# Nanobody mutants against Stage 0 sporulation protein A homolog

Target, Stage 0 sporulation protein A homolog: MSEYSLKILICDDSMLMRKRLKESLSLCGCFDILEATNGQAAVDIYKEESPDLVFMDLVMPIKDGITAVFEIKEFDKKAKIIIASSSGTQENLKKAIKAGAIEFIQKPWGQDQLNRIIKNFTKKEE

Starting nanobody, numbered sequentially along the chain: QVQLVESGGGMVQPGGSLRLSCAASGFTVYDVTMSWVRRAPGKGPEWVSTILSGSDITSYADSVKGRFTISRDNAKNTLYLQMNSLKPEDTALYYCTAPIEDEDYGTPSSKPYWGQGTQVTVSS

Predicted starting complex, target first:
Amino acid sequence: MSEYSLKILICDDSMLMRKRLKESLSLCGCFDILEATNGQAAVDIYKEESPDLVFMDLVMPIKDGITAVFEIKEFDKKAKIIIASSSGTQENLKKAIKAGAIEFIQKPWGQDQLNRIIKNFTKKEE
Amino acid sequence: QVQLVESGGGMVQPGGSLRLSCAASGFTVYDVTMSWVRRAPGKGPEWVSTILSGSDITSYADSVKGRFTISRDNAKNTLYLQMNSLKPEDTALYYCTAPIEDEDYGTPSSKPYWGQGTQVTVSS
Repeated sequence: MSEYSLKILICDDSMLMRKRLKESLSLCGCFDILEATNGQAAVDIYKEESPDLVFMDLVMPIKDGITAVFEIKEFDKKAKIIIASSSGTQENLKKAIKAGAIEFIQKPWGQDQLNRIIKNFTKKEE
Repeated sequence: QVQLVESGGGMVQPGGSLRLSCAASGFTVYDVTMSWVRRAPGKGPEWVSTILSGSDITSYADSVKGRFTISRDNAKNTLYLQMNSLKPEDTALYYCTAPIEDEDYGTPSSKPYWGQGTQVTVSS
């Protein structure tokens, strides 16, 4: 009966990118979406709101995405963080894994890719 | 100021129909991706349907596909949920939501906007 809402934090300094990600997630059935515009805000909101899943951009003002992932994972070792980046290089993938991210997606994402990610995540609770 | 007001709930027998309304103010419903979410007694919130900003693209939870239709009336600035073939398990408090950016300065709201909800009860 019971696949309930995911609380999702999205973090990107681009208003356009946040809007597009919110739209894609909304089509996947996500409706509880928190936003951060920099890595420090993302860390602060994570500690206050305990989201189930985080989408984190790599390049942001004040605190970059890799540093934010590192700090969140130190706070909550079970944090589920997906890196979203315009660059899908082997180096960026390696950095994301080392920081503790569970997945890396390249911008712009495909709707089918995002659908599968969300569905797979919610199915783990069965 | 953003405000969402749901209405149209009520008591109906299984197999019946209801149309829910969500009257919006402070923004234009066509320009915002909006969703219906429901909360059954003793349960957490469950997504029902989404309509995408600037388009007629929609999506539905598997449990309501083919029975529920999301739409909007831009002249009335109102979101709708047409619910047909209602079942007892559709009994819930129904909300509309909107993930709207605050003010023109581009500062996002950290949380989406919600209405107060309208109760739908399906019982024989």

All structures and changes in binding described here come from computation, not experiment.

## 1. S110A

Binder S110, in CDR3, only grazes target I33, L34 and E35. Predicted binding is essentially unchanged with alanine, so the starting nanobody remains the parent sequence. A110 still brushes target I33 and L34, suggesting that the hydroxyl contributes little in this pose.

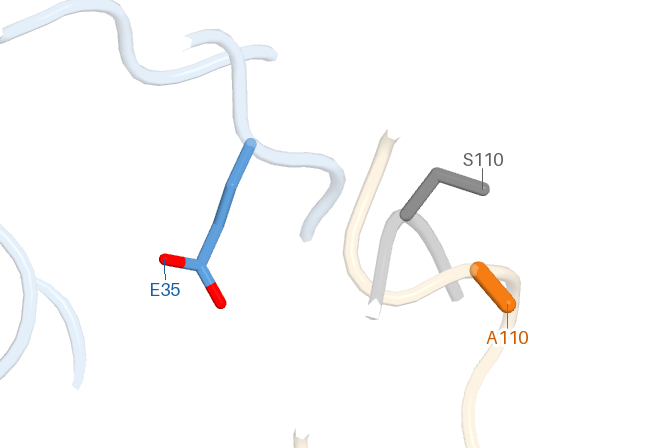
S110A near target E35, with the old side chain in gray, the new one in orange and the target's residues in blue. Throughout, dashed lines are the polar contacts of just the one model drawn; the text follows the consensus of the predictions, so the two can differ.

## 2. S109G

The neighboring CDR3 serine makes marginal contact with target E35. Removing its side chain is computed to be neutral, and the mutation is not kept. G109 lies at the edge of contact with target L34, E35 and I45, so there is probably little packing gained or lost.

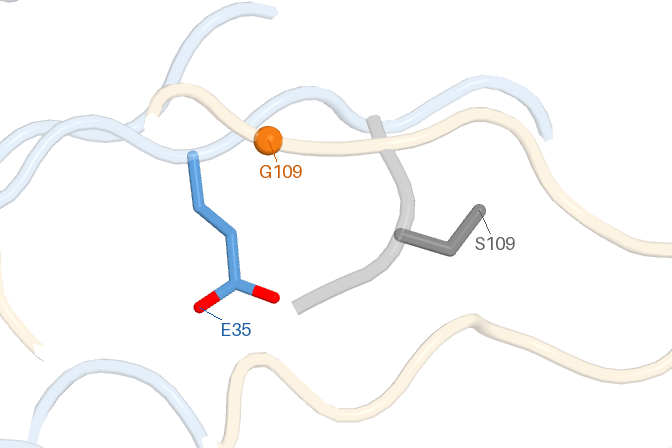
S109G near target E35, with the old binder superimposed on the new pose.

## 3. S109K+P112D

In CDR3, S109 lightly touches target E35, and P112 lightly touches target F31. The double mutant is far less likely to bind, by the model, and is dropped. It has no reliable pose to inspect. Losing proline may loosen the loop, or either new charge may be poorly accommodated, but the two effects cannot be separated.

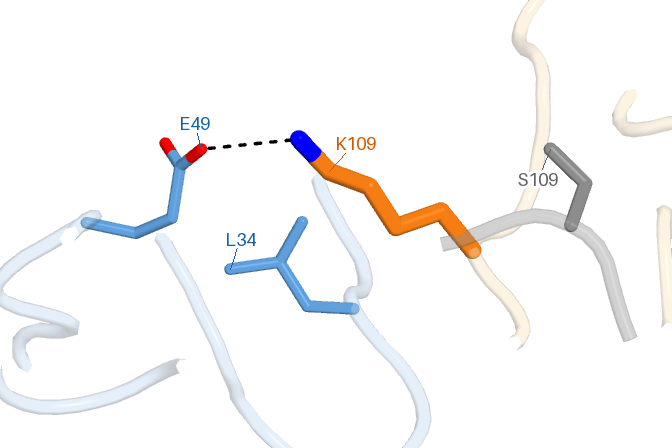
S109K with target L34 and E49.

## 4. S53N

S53, in CDR2, forms a hydrogen bond with target E23 on a helix. With asparagine, predicted binding is weaker, and the parent sequence stands. The model cannot place this mutant with confidence. Asparagine can also donate hydrogen bonds, so the difficulty may lie in fitting its larger side chain here.

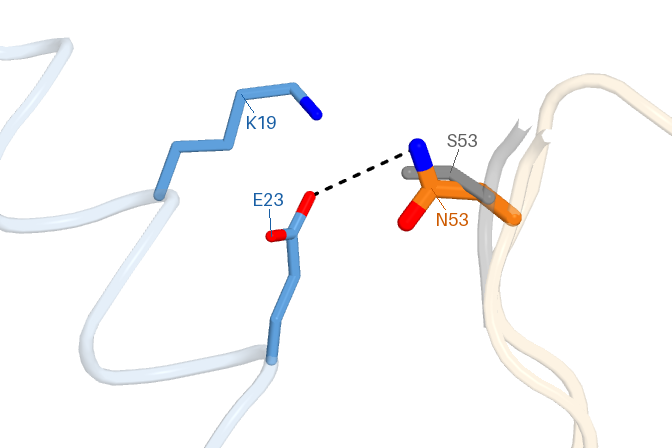
S53N with target K19 and E23.

## 5. S59D+P108A

CDR2 residue S59 rests against target L27 and hydrogen-bonds to its backbone, while CDR3 residue P108 lies against target E35 and T37. The pair is computed to be strongly unfavorable and is discarded. No dependable pose emerges. A charged aspartate cannot donate a hydrogen bond to a backbone carbonyl as serine can, which is one plausible cause, although P108A may also contribute.

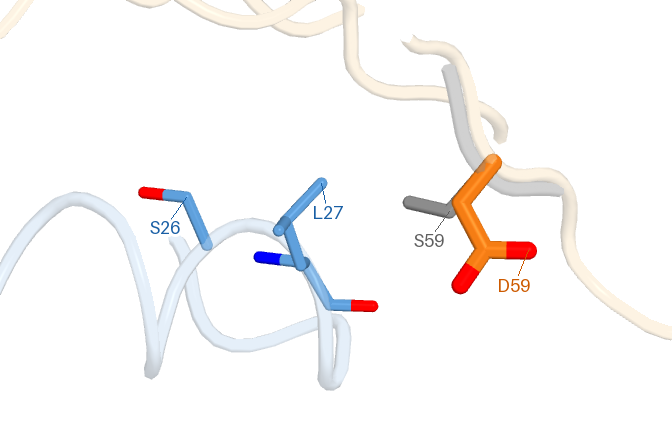
S59D near target S26 and L27, with the mutant placed on the parent sequence's pose.

## 6. I57T+P108Y

I57, in CDR2, contacts target L27, and binder P108 contacts target E35 and T37. The modelled interface improves, and this mutant becomes the parent sequence.

T57 keeps the contact with target L27, whereas Y108 only skims target L34 and E35. The pose shifts: framework W47 gains target L27 and framework W114 gains target Y4, while binder P45 leaves target F31 and binder S53 loses its hydrogen bond to target E23. The benefit may come from this resettling, and neither mutation can be credited alone.

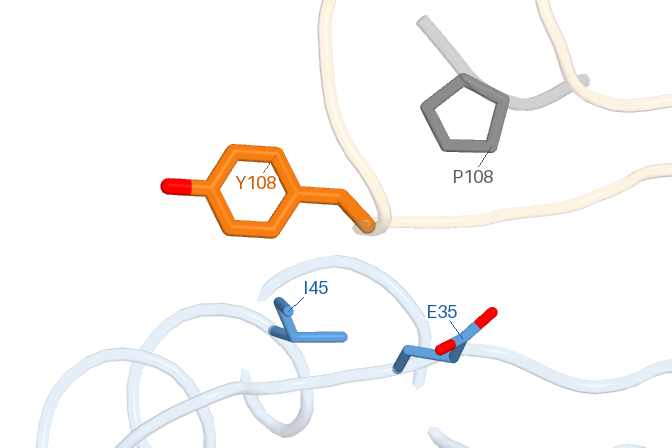
P108Y near target E35 and I45, with the old binder superimposed on the new pose.

## 7. T107D

T107, in CDR3, sits just within reach of target E35. Aspartate leaves predicted binding about where it was and is not carried forward.

D107 hydrogen-bonds to target N38 and touches target A41. Binder K111 gains a salt bridge to target E49, and binder P45 and S53 recover their contacts with target F31 and E23. However, P45 loses target Y4, and binder W47 loses target L27 and C28. The gains and losses appear to cancel.

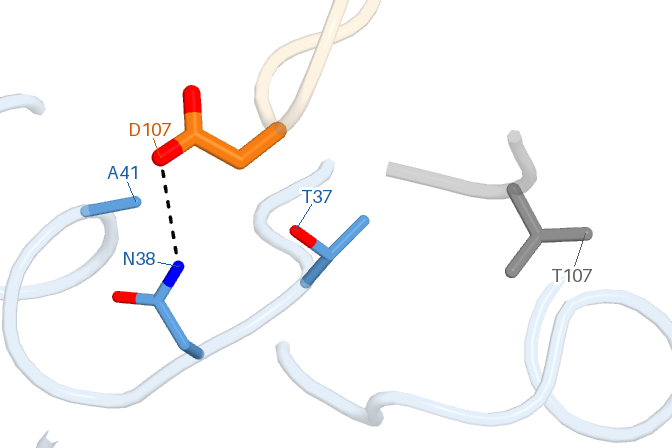
T107D near target T37, N38 and A41, with the old binder superimposed on the new pose.

## 8. L52V+P112F

CDR2 residue L52 lies against target E23 and L27, and binder P112 now grazes target D32. Predicted binding is much weaker, so both mutations are rejected. The mutant's placement is uncertain. Valine may be too short to cover the helix surface as leucine does, and phenylalanine may crowd or reshape CDR3.

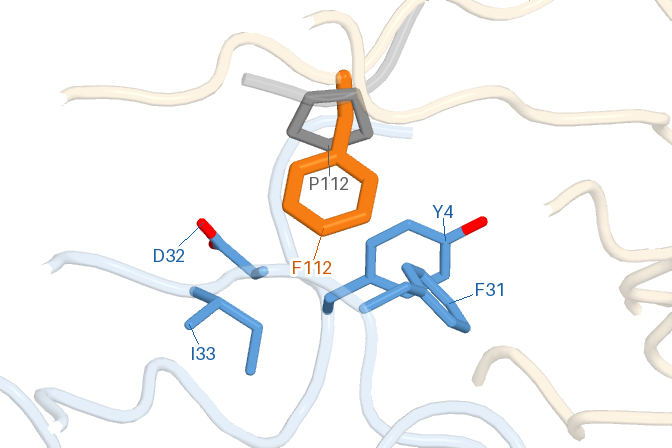
P112F near target Y4, F31, D32 and I33, with the mutant placed on the parent sequence's pose.

## 9. L52Y+T57Y

Both CDR2 residues touch target L27, and L52 also meets target E23. By the model, the tyrosine pair makes binding far less likely, and the parent sequence is retained. There is no trustworthy pose, but two large rings may need more room than exists between CDR2 and the target helix.

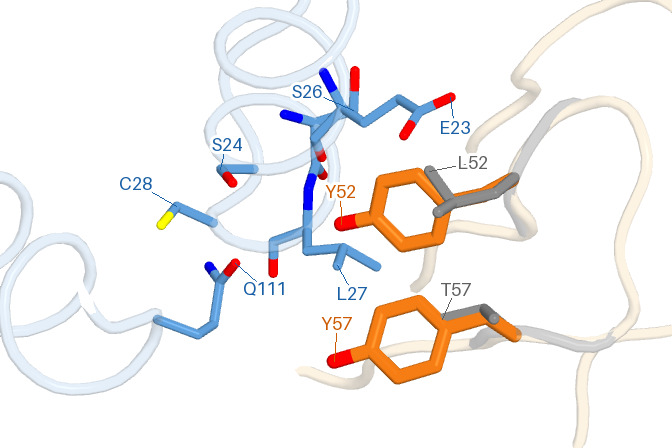
L52Y+T57Y near target E23, S24, S26, L27, C28 and Q111, with the mutant placed on the parent sequence's pose.

## 10. L52D

Here binder L52, which covers target E23 and L27, changes alone. Aspartate is computed to be highly unfavorable, and leucine stays. The model finds no convincing arrangement of the complex. The likely reason is that the mutation removes nonpolar surface from target L27 while bringing a negative charge close to target E23.

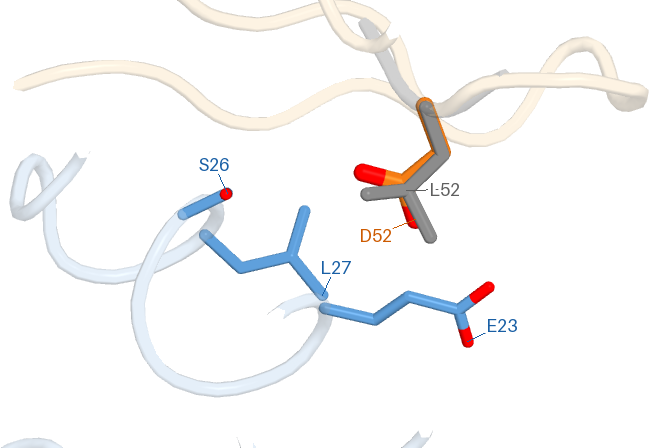
L52D near target E23, S26 and L27, with the mutant placed on the parent sequence's pose.

## 11. T58M+Y108F

CDR2 residue T58 has only slight contact with target L27, as does binder Y108 with target L34 and E35. The modelled interface holds about level, and the parent sequence is unchanged. M58 remains peripheral, F108 settles against target E35, and binder P99 gains contact with target F31. Unless the mutations offset each other, neither the threonine nor the tyrosine hydroxyl seems important.

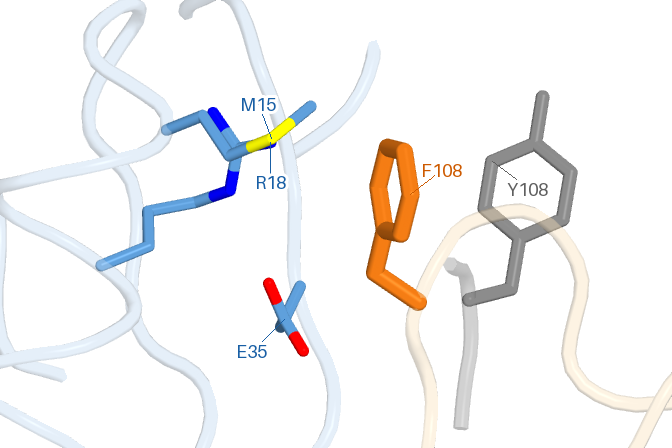
Y108F near target M15, R18 and E35, with the old binder superimposed on the new pose.

## 12. S35K+L52V

Binder S35, in CDR1, brushes target F31, and binder L52 rests on target E23 and L27. Predicted binding weakens sharply, and the mutant is set aside. No pose can be assigned with confidence. Lysine may be too long and too charged for the space beside target F31. L52V also appears in mutant 8, which casts suspicion on it without isolating its effect.

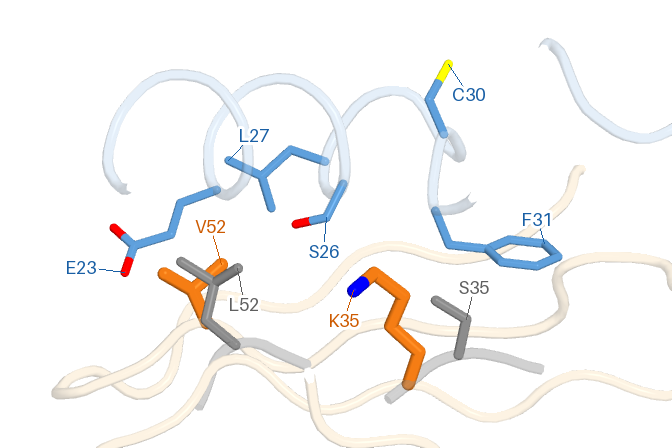
S35K+L52V with target E23, S26, L27, C30 and F31.

## 13. P99Q

P99, near the start of CDR3, makes glancing contact with target F31. Glutamine is computed to be favorable and joins the parent sequence.

Q99 hydrogen-bonds to target S26 and to the backbone of target F31, and also lies against F31. Framework V37 and W114 lose their contacts with that residue. The amide reaches polar partners that proline cannot, which apparently outweighs the lost packing.

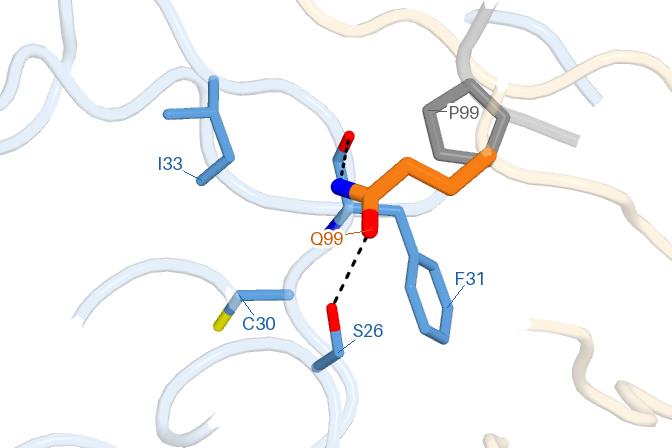
P99Q with target S26, C30, F31 and I33.

## 14. T57N+P112V

Binder T57 contacts target L27, and binder P112 now sits against target F31. The modelled interface deteriorates badly, so neither mutation is kept.

N57 still touches target L27, while V112 lies against target D32. Binder V37 and W114 regain target F31, and binder Y108 reaches target I45. Meanwhile, binder S35, V37 and W47 lose target F31, Y4 and L27, respectively. These exchanges do not clearly explain so large a drop, though a more polar residue at 57 or a looser loop at 112 could contribute.

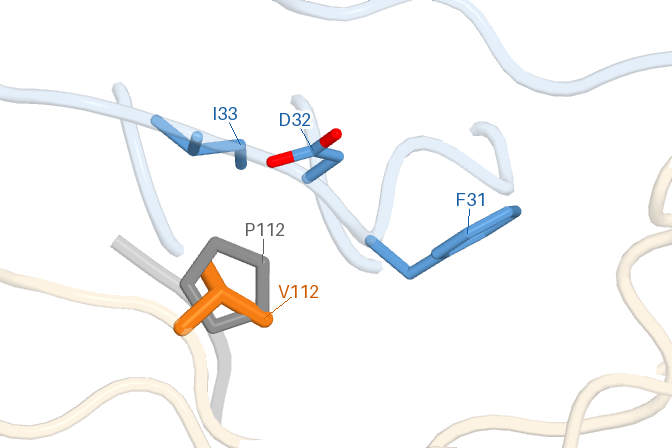
P112V near target F31, D32 and I33, with the old binder superimposed on the new pose.

## 15. T107I

Binder T107 has only a faint contact with target E35. With isoleucine, predicted binding is much stronger, and the mutant becomes the parent sequence.

I107 rests against target I45 on a helix, and framework R39 gains contact with target E3. Pairing two nonpolar side chains probably anchors this part of CDR3. That fits the neutral result for aspartate in mutant 7, which finds other partners but offers no comparable hydrophobic surface.

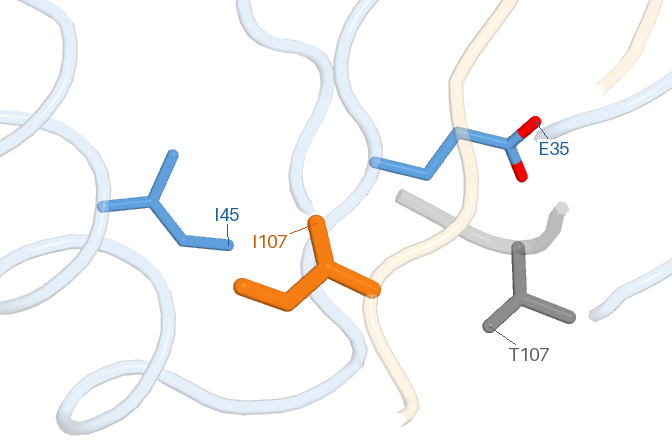
T107I near target E35 and I45, with the old binder superimposed on the new pose.

## 16. S110N

In the current parent sequence, S110 hydrogen-bonds to target K22 and pairs backbone to backbone with target I33. Asparagine makes binding far less likely, by the model, and serine is retained.

N110 loses both bonds and only grazes target K22, F31, I33 and L34. Binder V37 and W114 return to target F31, but binder S35, V37 and R39 lose target F31, Y4 and E3, respectively. The larger side chain probably pushes the loop out of position. The neutral S110A of mutant 1 is compatible with this, since alanine is small and the serine had no such bonds then.

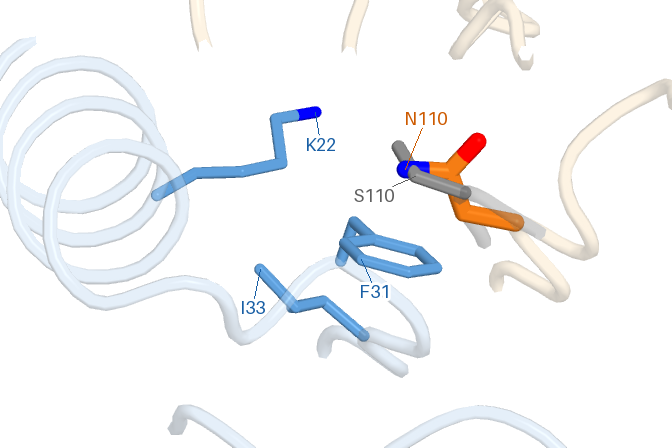
S110N with target K22, F31 and I33.

## The best design and what the target favors

The best design is mutant 15, carrying I57T+P99Q+T107I+P108Y: QVQLVESGGGMVQPGGSLRLSCAASGFTVYDVTMSWVRRAPGKGPEWVSTILSGSDTTSYADSVKGRFTISRDNAKNTLYLQMNSLKPEDTALYYCTAQIEDEDYGIYSSKPYWGQGTQVTVSS

Its predicted binding is much stronger than that of the starting nanobody, and its interface is modelled with confidence.

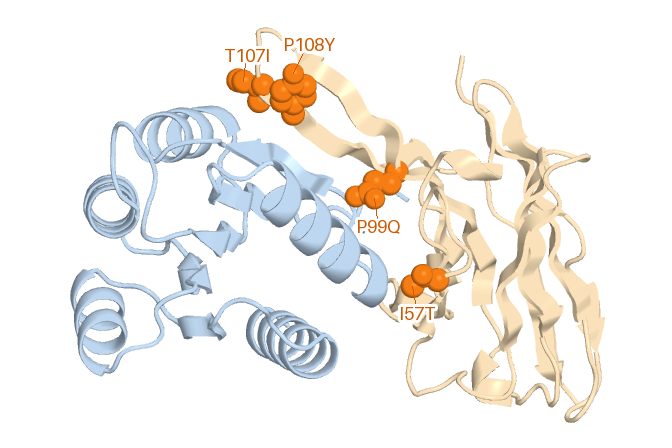
The final complex, with the target in pale blue, the binder in pale orange and side chains that differ from the start as orange spheres.

The predictions favor a binder that covers target L27 at the end of a helix and F31 in the following loop. Binder W47, T50, L52, T57 and S59 surround L27, with the small hydroxyl residues T50 and S59 bonding to the target backbone. Binder S35, W47, T97, Q99 and P112 gather around F31. Further out, the framework covers target M1 and Y4, and binder R39, D62, E101 and K111 form salt bridges with target E3, K119, K22 and D32, respectively, although no mutant probes these residues directly.

The clearest predicted gains come from a hydrogen-bonding glutamine at binder position 99 and a hydrophobic isoleucine at 107, facing target I45. The model also favors keeping leucine at 52 and serine at 53 and 110. Position 108 appears to accept either tyrosine or phenylalanine.

The predictions argue against aspartate at binder position 52 and asparagine at 53 or 110. Replacing P112, or introducing lysine at 35 or 109, valine or tyrosine at 52, tyrosine or asparagine at 57, aspartate at 59 or alanine at 108, also looks risky, though that evidence comes only from double mutants.